# Mutating a minibinder against a Vibrio cytochrome P460 domain-containing protein

Target sequence: MAESLASYPVGWDSWTEVRQGMIYPAASEPPASASLFRQAVFQSYNWVNGSQGSSVAIFVNPSKLEQYLSHGPYSDGPTIVAYAEEAGLILVTEHIGGEAIFGSYNTKGEDVSHSHYSLRPDVCESCHSTYQEYCSHGVCSDFDEKQKSFK

Starting binder: MKLTREEIKALFDIMKGLVKDDPHLLKMARVMEFIALREDISSEEKRIRLNRFKKSAKEAFKKSNVSKEDSERFLDLLEFIIKRQ

Predicted structure:
Amino acid sequence: MAESLASYPVGWDSWTEVRQGMIYPAASEPPASASLFRQAVFQSYNWVNGSQGSSVAIFVNPSKLEQYLSHGPYSDGPTIVAYAEEAGLILVTEHIGGEAIFGSYNTKGEDVSHSHYSLRPDVCESCHSTYQEYCSHGVCSDFDEKQKSFK
Amino acid sequence: MKLTREEIKALFDIMKGLVKDDPHLLKMARVMEFIALREDISSEEKRIRLNRFKKSAKEAFKKSNVSKEDSERFLDLLEFIIKRQ
Repeated sequence: MAESLASYPVGWDSWTEVRQGMIYPAASEPPASASLFRQAVFQSYNWVNGSQGSSVAIFVNPSKLEQYLSHGPYSDGPTIVAYAEEAGLILVTEHIGGEAIFGSYNTKGEDVSHSHYSLRPDVCESCHSTYQEYCSHGVCSDFDEKQKSFK
Repeated sequence: MKLTREEIKALFDIMKGLVKDDPHLLKMARVMEFIALREDISSEEKRIRLNRFKKSAKEAFKKSNVSKEDSERFLDLLEFIIKRQ
């Protein structure tokens, strides 16, 4: 049974909201010109909320906001929450010992990583480490297509 | 002389026991185990990541109430695992 590695962060809903995004409904596939990363995000989460998608808000603990905005490296850096409101999902990225680790929770703070393949921490880590043009040290940007000369 | 999955899990169970009363170190041990058991990354990448994590664990032991004996045993077991990745 998969179990979340990142902990549910108490008080995250009062943290700094730094970005907004969405999970597309299954019927509204991203355009063919979308990056491979955005296509992978769609394929990973097109099932949420009865396949109707969800708005997403990204929160960062305020004490680490400056480090988050620097784009890494993150030794003991930010805790990031992706809140998919309509889906009732709270997706957590935590940094410990120079590693990005992941957890998946419902709005009651219960670990739901077992409920779907795409919510498992090893799957999260694999995607966040694979797409190096869009992810820096385990933190990804849906809206930034970073150039290779960037890092 | 690679360790089997079952051997890695058994060694990490011992390591978790050494830090069972420190939630931060216990989480670090769980993350190290997660890395060591990955089948989709190379042995070299595992060694690099685990060695980096070892440095962080040394600092965490300094701030903890874990005995010197237990911290040294933890780190010795970790080094044993790293060398056999």

All structures and binding effects described here are computed predictions, not measurements.

## 1. R38T

Under R38T, the binder's predicted affinity moves downward. Its loop residue Arg38 forms a salt bridge with target Glu125, whereas the short, neutral threonine finds no lasting partner. The lost charge pair probably explains the drop.

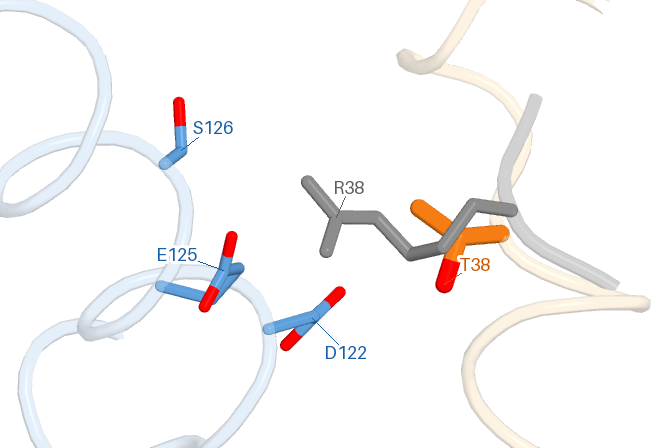
R38T near target Asp122, Glu125 and Ser126, with the old side chain gray, the new one orange and target residues blue. The close-ups each come from a single predicted structure, whose polar contacts are dashed; the description keeps to bonds found in a majority of the models.

## 2. F34L

With F34L in place, the binder is predicted to outbind the starting design, and it becomes the template. In helix 2, Phe34 lies against target Leu5, Pro121 and Asp122. Leucine keeps only Leu5, while binder Arg52 picks up target Gly98. These contacts do not readily explain the gain.

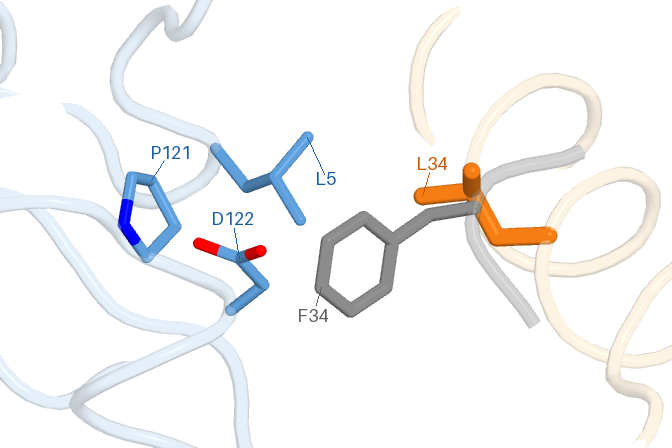
F34L beside target Leu5, Pro121 and Asp122.

## 3. L34F/I35L

In the modelled complex, L34F/I35L binds less favorably than the template. Binder positions 34 and 35 still meet target Leu5 and Glu99, respectively. Undoing F34L could account for the loss, so the altered branching at 35 cannot be judged separately.

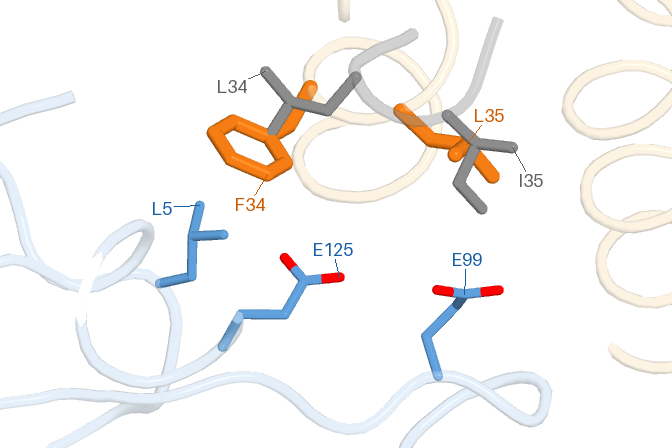
L34F/I35L with target Leu5, Glu99 and Glu125.

## 4. H24Y/L34F

Under H24Y/L34F, computed affinity falls. Tyrosine at 24, in helix 2, keeps histidine's contact with target Ile96 and adds packing and a hydrogen bond to Asp76. Binder Phe34 regains target Pro121 and Asp122, while Arg52 leaves target Gly98. The added contacts bring no net benefit.

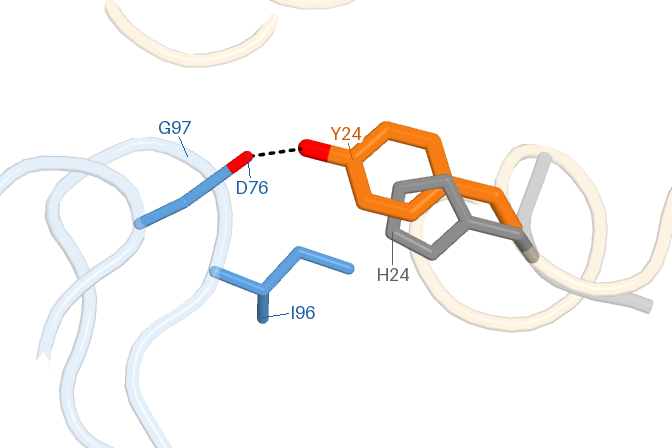
H24Y near target Asp76, Ile96 and Gly97.

## 5. H24F/R30K

With H24F/R30K in place, the binder is expected to underperform the template by a wide margin. The pose shifts, taking binder residue 24 from target Ile96 to Leu5, Pro121, Asp122 and Glu125. Binder Arg30 only grazes target Glu3 and Leu5, and lysine only grazes Glu99. Binder Ile35, Arg52 and Phe53 lose their respective holds on target Glu99, Gly98 and Gly97.

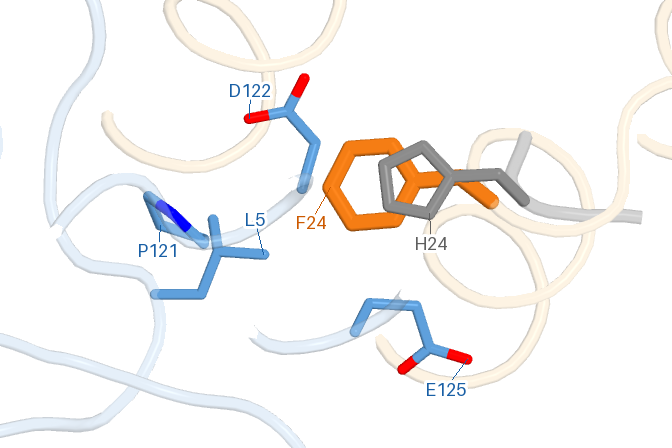
H24F by target Leu5, Pro121, Asp122 and Glu125, with the old binder laid onto the new pose.

## 6. K27N/I35N

In the model, K27N/I35N binds far less favorably than the template, and no reliable pose emerges. Lys27, in the binder's helix 2, normally hydrogen-bonds to target Ser7, pairs with Glu94 and lies across Ile96 and Ile101. Asparagine lacks both its reach and its charge, and at 35 it replaces the hydrophobic surface resting on target Glu99. Either change could matter.

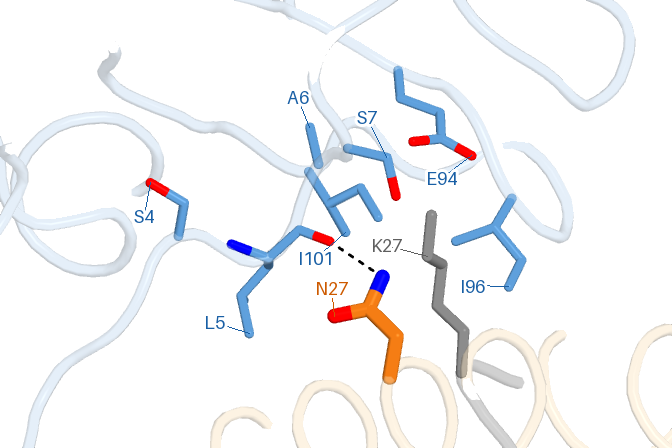
K27N with target Leu5, Ser7, Glu94, Ile96 and Ile101.

## 7. K27M/L34F

Under K27M/L34F, predicted affinity drops sharply. Methionine retains target Ile96 but gives up lysine's contacts with Ser7, Glu94 and Ile101. Binder Phe34 again reaches target Pro121 and Asp122, and Arg52 loses target Gly98. The missing amine is a plausible cause, though the reversion at 34 may contribute.

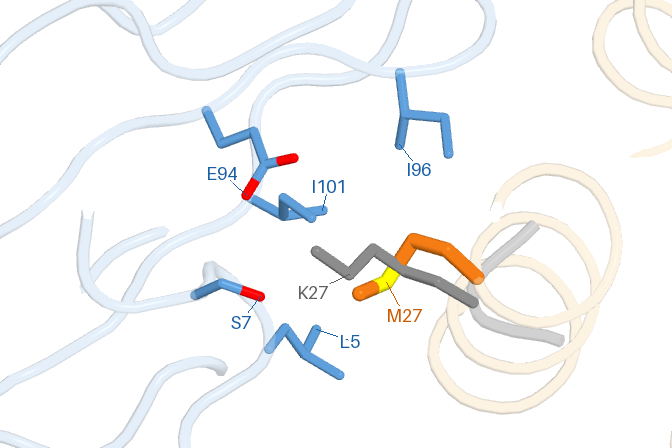
K27M among target Ser7, Glu94, Ile96 and Ile101.

## 8. H24N/V31E

With H24N/V31E in place, the binder is predicted to fall far short of the template, with no dependable placement. In the template, His24 covers target Ile96, and Val31, also in helix 2, sits on target Glu99 and Ile101. A carboxylate between an acid and a hydrophobe should be unfavorable, but H24N may share the blame.

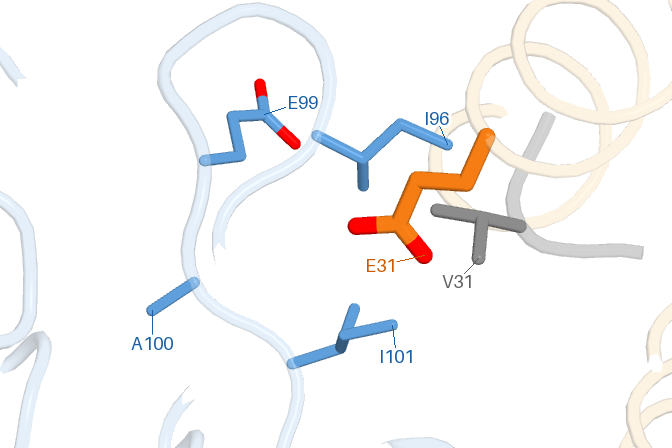
V31E near target Ile96, Glu99 and Ile101.

## 9. I35L/F53Y

In the computed complex, I35L/F53Y binds much less favorably than the template. Leucine at 35 no longer holds target Glu99, while tyrosine at 53, in helix 3, keeps phenylalanine's contacts with target Ile96, Gly97 and Glu99. Binder Lys27 gains packing on target Glu94, and Arg52 loses target Gly98. This variant cannot separate the two mutations.

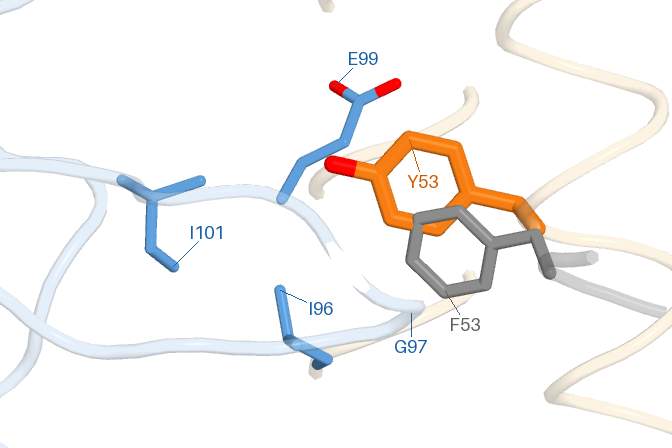
F53Y against target Ile96, Gly97 and Glu99.

## 10. K27E

Under K27E, modelled affinity falls steeply and the pose becomes uncertain. Charge reversal replaces lysine's salt bridge to target Glu94 with likely repulsion, and glutamate cannot donate the hydrogen bond to Ser7. This single mutation shows how heavily the prediction depends on binder position 27.

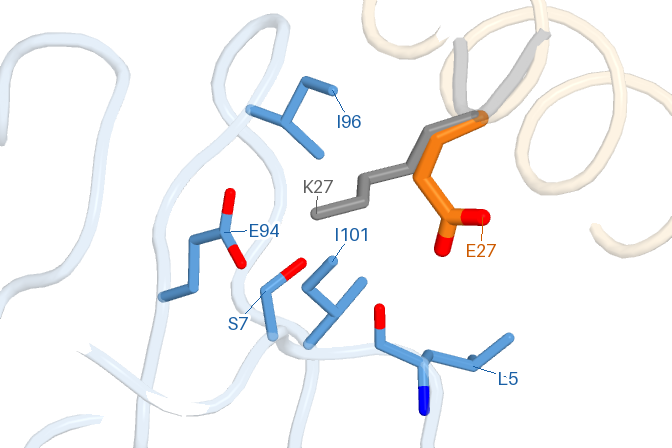
K27E near target Ser7, Glu94 and Ile96, with the variant laid onto the earlier design's pose.

## 11. H24Y

With H24Y in place, the binder is predicted to underperform the template. Both rings rest on target Ile96, and the Asp76 hydrogen bond seen in variant 4 is absent. Tyrosine is thus unfavorable by itself, though the contacts do not show why.

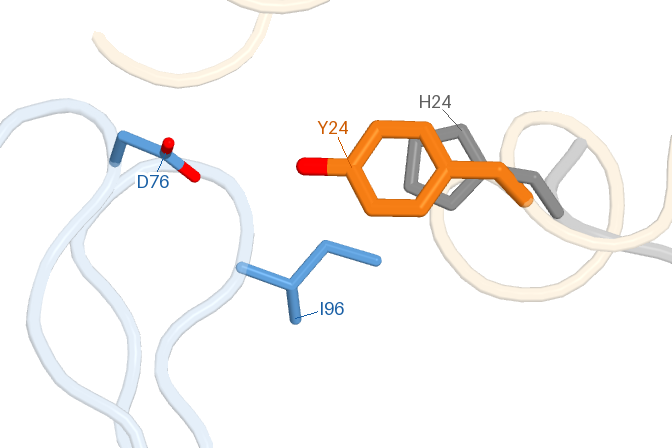
H24Y beside target Asp76 and Ile96.

## 12. L34V/I35N

In the modelled complex, L34V/I35N binds far less favorably than the template. Valine still touches target Leu5, but asparagine lets go of Glu99. Binder Arg49 also loses its salt bridge to that glutamate, and Arg52 and Phe53 slip off target Gly98 and Gly97. Trimming hydrophobic surface from helix 2 may loosen helix 3's grip.

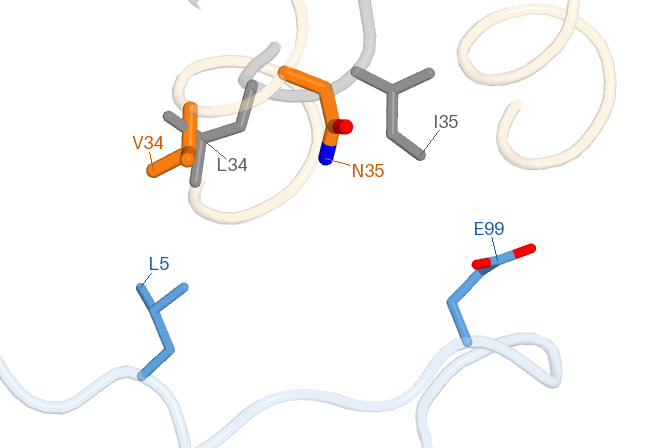
L34V/I35N with target Leu5 and Glu99.

## 13. M28L/R38S

Under M28L/R38S, expected affinity declines and the binder docks differently. In helix 2, Met28 rests on target Ile96, whereas leucine merely brushes Leu5. Serine at 38 trades the salt bridge to target Glu125 for a glancing contact with Asp76. The result agrees with R38T, although M28L is not tested alone.

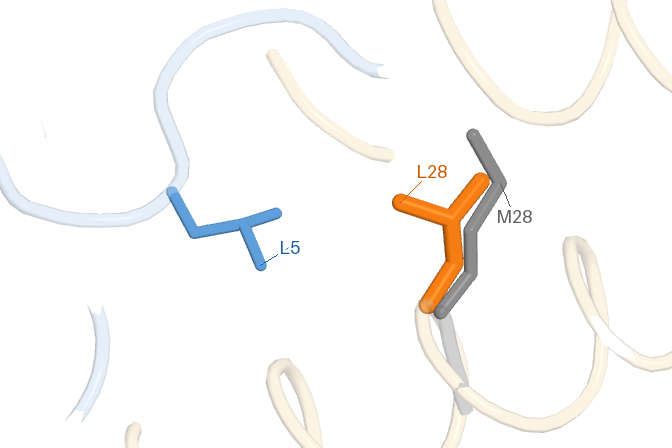
M28L near target Leu5, with the old binder laid onto the new pose.

## 14. H24D/R49Y

With H24D/R49Y in place, the binder is computed to trail the template badly, and it adopts another pose. Aspartate at 24 loses target Ile96. In helix 3, tyrosine at 49 exchanges arginine's salt bridge to target Glu99 for a hydrogen bond to Glu94 and packing on Glu94, Ile96 and Ile101. Both mutations make the binder more negative, which probably suits this acidic surface poorly.

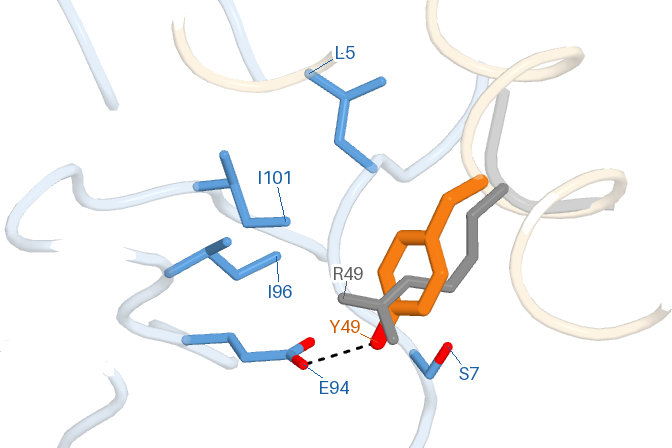
R49Y by target Glu94, Ile96 and Ile101, with the old binder laid onto the new pose.

## 15. L34F/R38Y

In the model, L34F/R38Y binds less favorably than the template. Tyrosine at 38 leans on target Glu125 and hydrogen-bonds to the Ser126 backbone, but cannot form a salt bridge. Binder Phe34 extends from target Leu5 to Pro121, Asp122 and Glu125. Binder Arg30 gains a hydrogen bond to the target's Ser4 backbone, while Arg52 loses target Gly98. The additions apparently do not offset the losses.

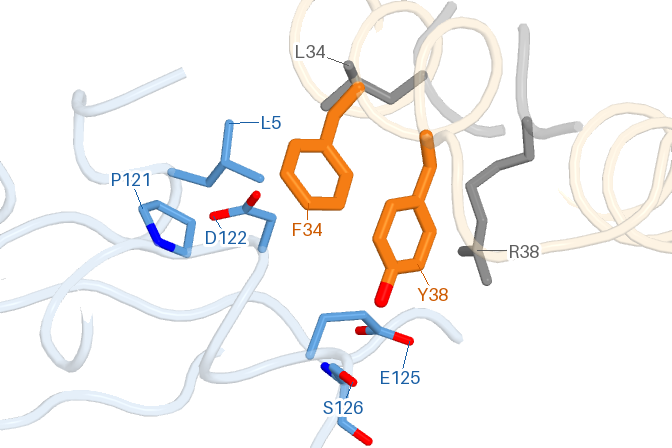
L34F/R38Y with target Leu5, Pro121, Asp122, Glu125 and Ser126.

## 16. F53Y

Under F53Y, predicted affinity plunges, leaving no trustworthy pose. Binder Phe53 sits against target Ile96, Gly97 and Glu99, where an added hydroxyl may be crowded or poorly solvated. This mutation alone could account for the loss in variant 9.

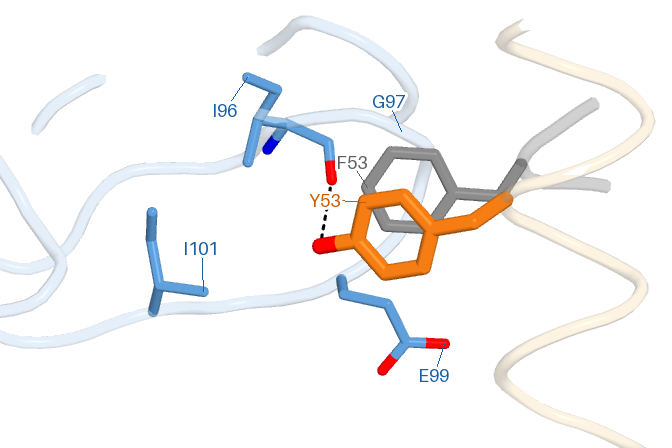
F53Y near target Ile96, Gly97 and Glu99.

## 17. L34F/F53L

With L34F/F53L in place, the binder is predicted to outbind the template, and both mutations are carried forward. Leucine at 53 releases target Ile96 but keeps Gly97 and Glu99, and Phe34 recovers target Pro121 and Asp122. Binder Lys27 and Arg38 add packing on target Glu94 and Asp122, respectively, while Arg52 leaves target Gly98. Taken with F53Y, this suggests that a smaller nonpolar side chain fits position 53 better.

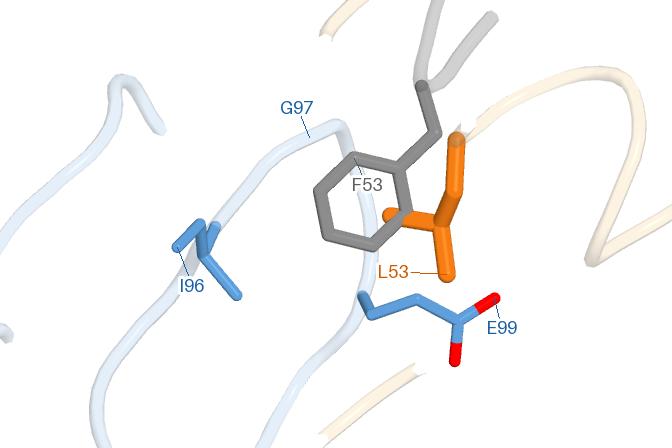
F53L against target Ile96, Gly97 and Glu99.

## 18. K27R

In the computed complex, K27R binds far less favorably than the new template. Arginine keeps the salt bridge to target Glu94, but hydrogen-bonds to the Leu5 backbone instead of Ser7 and no longer packs against Glu94, Ile96 or Ile101. Binder His24 also loses a contact with target Asp76. Charge is not enough here, and lysine's slimmer shape seems to matter too.

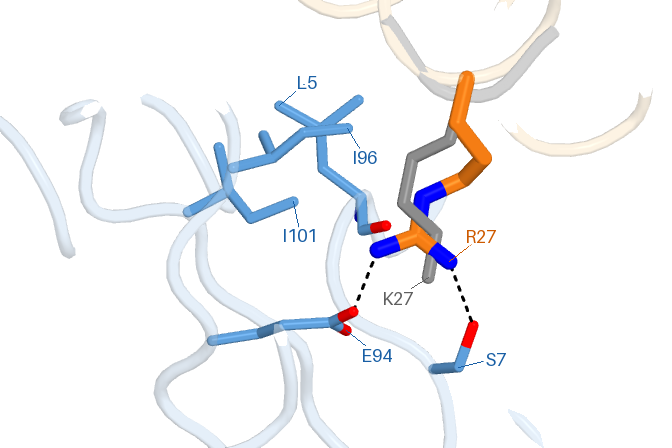
K27R among target Leu5, Ser7, Glu94, Ile96 and Ile101.

## 19. R38L/R49N

Under R38L/R49N, modelled affinity collapses and no convincing pose remains. In the template, Arg38 touches target Asp122 and pairs with Glu125, while Arg49 bridges Glu99 and Glu125. Neutral replacements probably leave these acids short of partners, though each mutation's share is unknown.

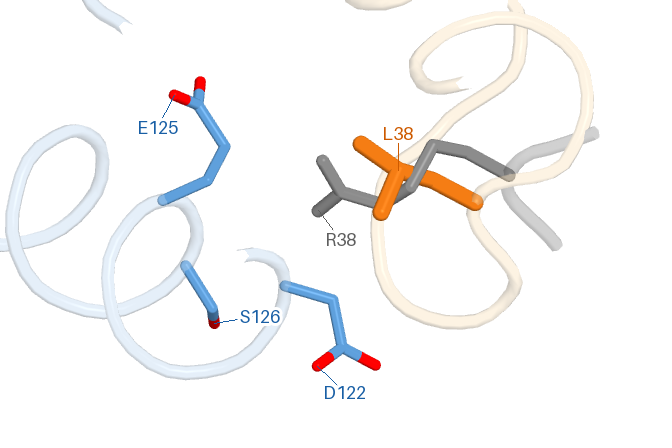
R38L near target Asp122, Glu125 and Ser126.

## What the target wants

Variant 17 is the best overall: MKLTREEIKALFDIMKGLVKDDPHLLKMARVMEFIALREDISSEEKRIRLNRLKKSAKEAFKKSNVSKEDSERFLDLLEFIIKRQ

Because position 34 has reverted, it differs from the start only by F53L, which therefore accounts for its large predicted advantage over that design. Its interface is modelled with confidence.

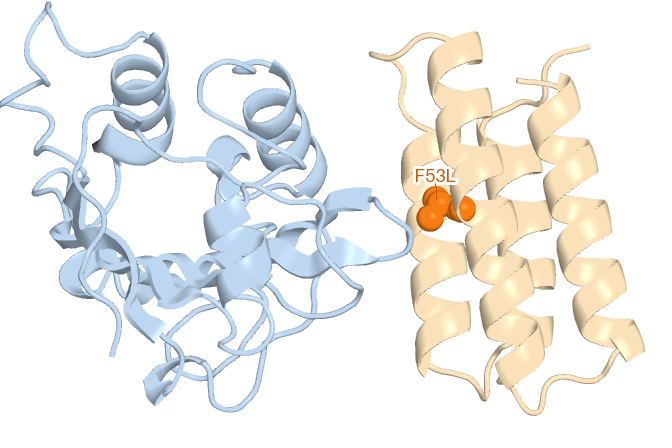
The final complex, with the target pale blue, the binder pale orange and the side chain that differs from the start as orange spheres.

The predictions favor positive binder side chains facing the target's acids. Lysine at 27 looks especially important, combining a salt bridge to Glu94, a hydrogen bond to Ser7 and packing on Ile96 and Ile101. Arginine is favored at 38, opposite Glu125. Binder Arg49 (to Glu99 and Glu125), Arg52 (to Glu99) and Arg30 (to Glu3) complete the pattern, though none is tested alone.

Among these charges, binder His24, Met28, Val31 and Ile35 cover the target's Ile96, Glu99 and Ile101. Position 53 prefers leucine against Gly97 and Glu99. Position 34 accepts leucine or phenylalanine against Leu5: leucine does better alongside Phe53, but is untested with Leu53.

The predictions argue against replacing Lys27, even with arginine, against removing the charge at 38, and against tyrosine at 24 or 53. Variants with an acid at 24, 27 or 31, or asparagine at 35, also fare badly, although only K27E is isolated.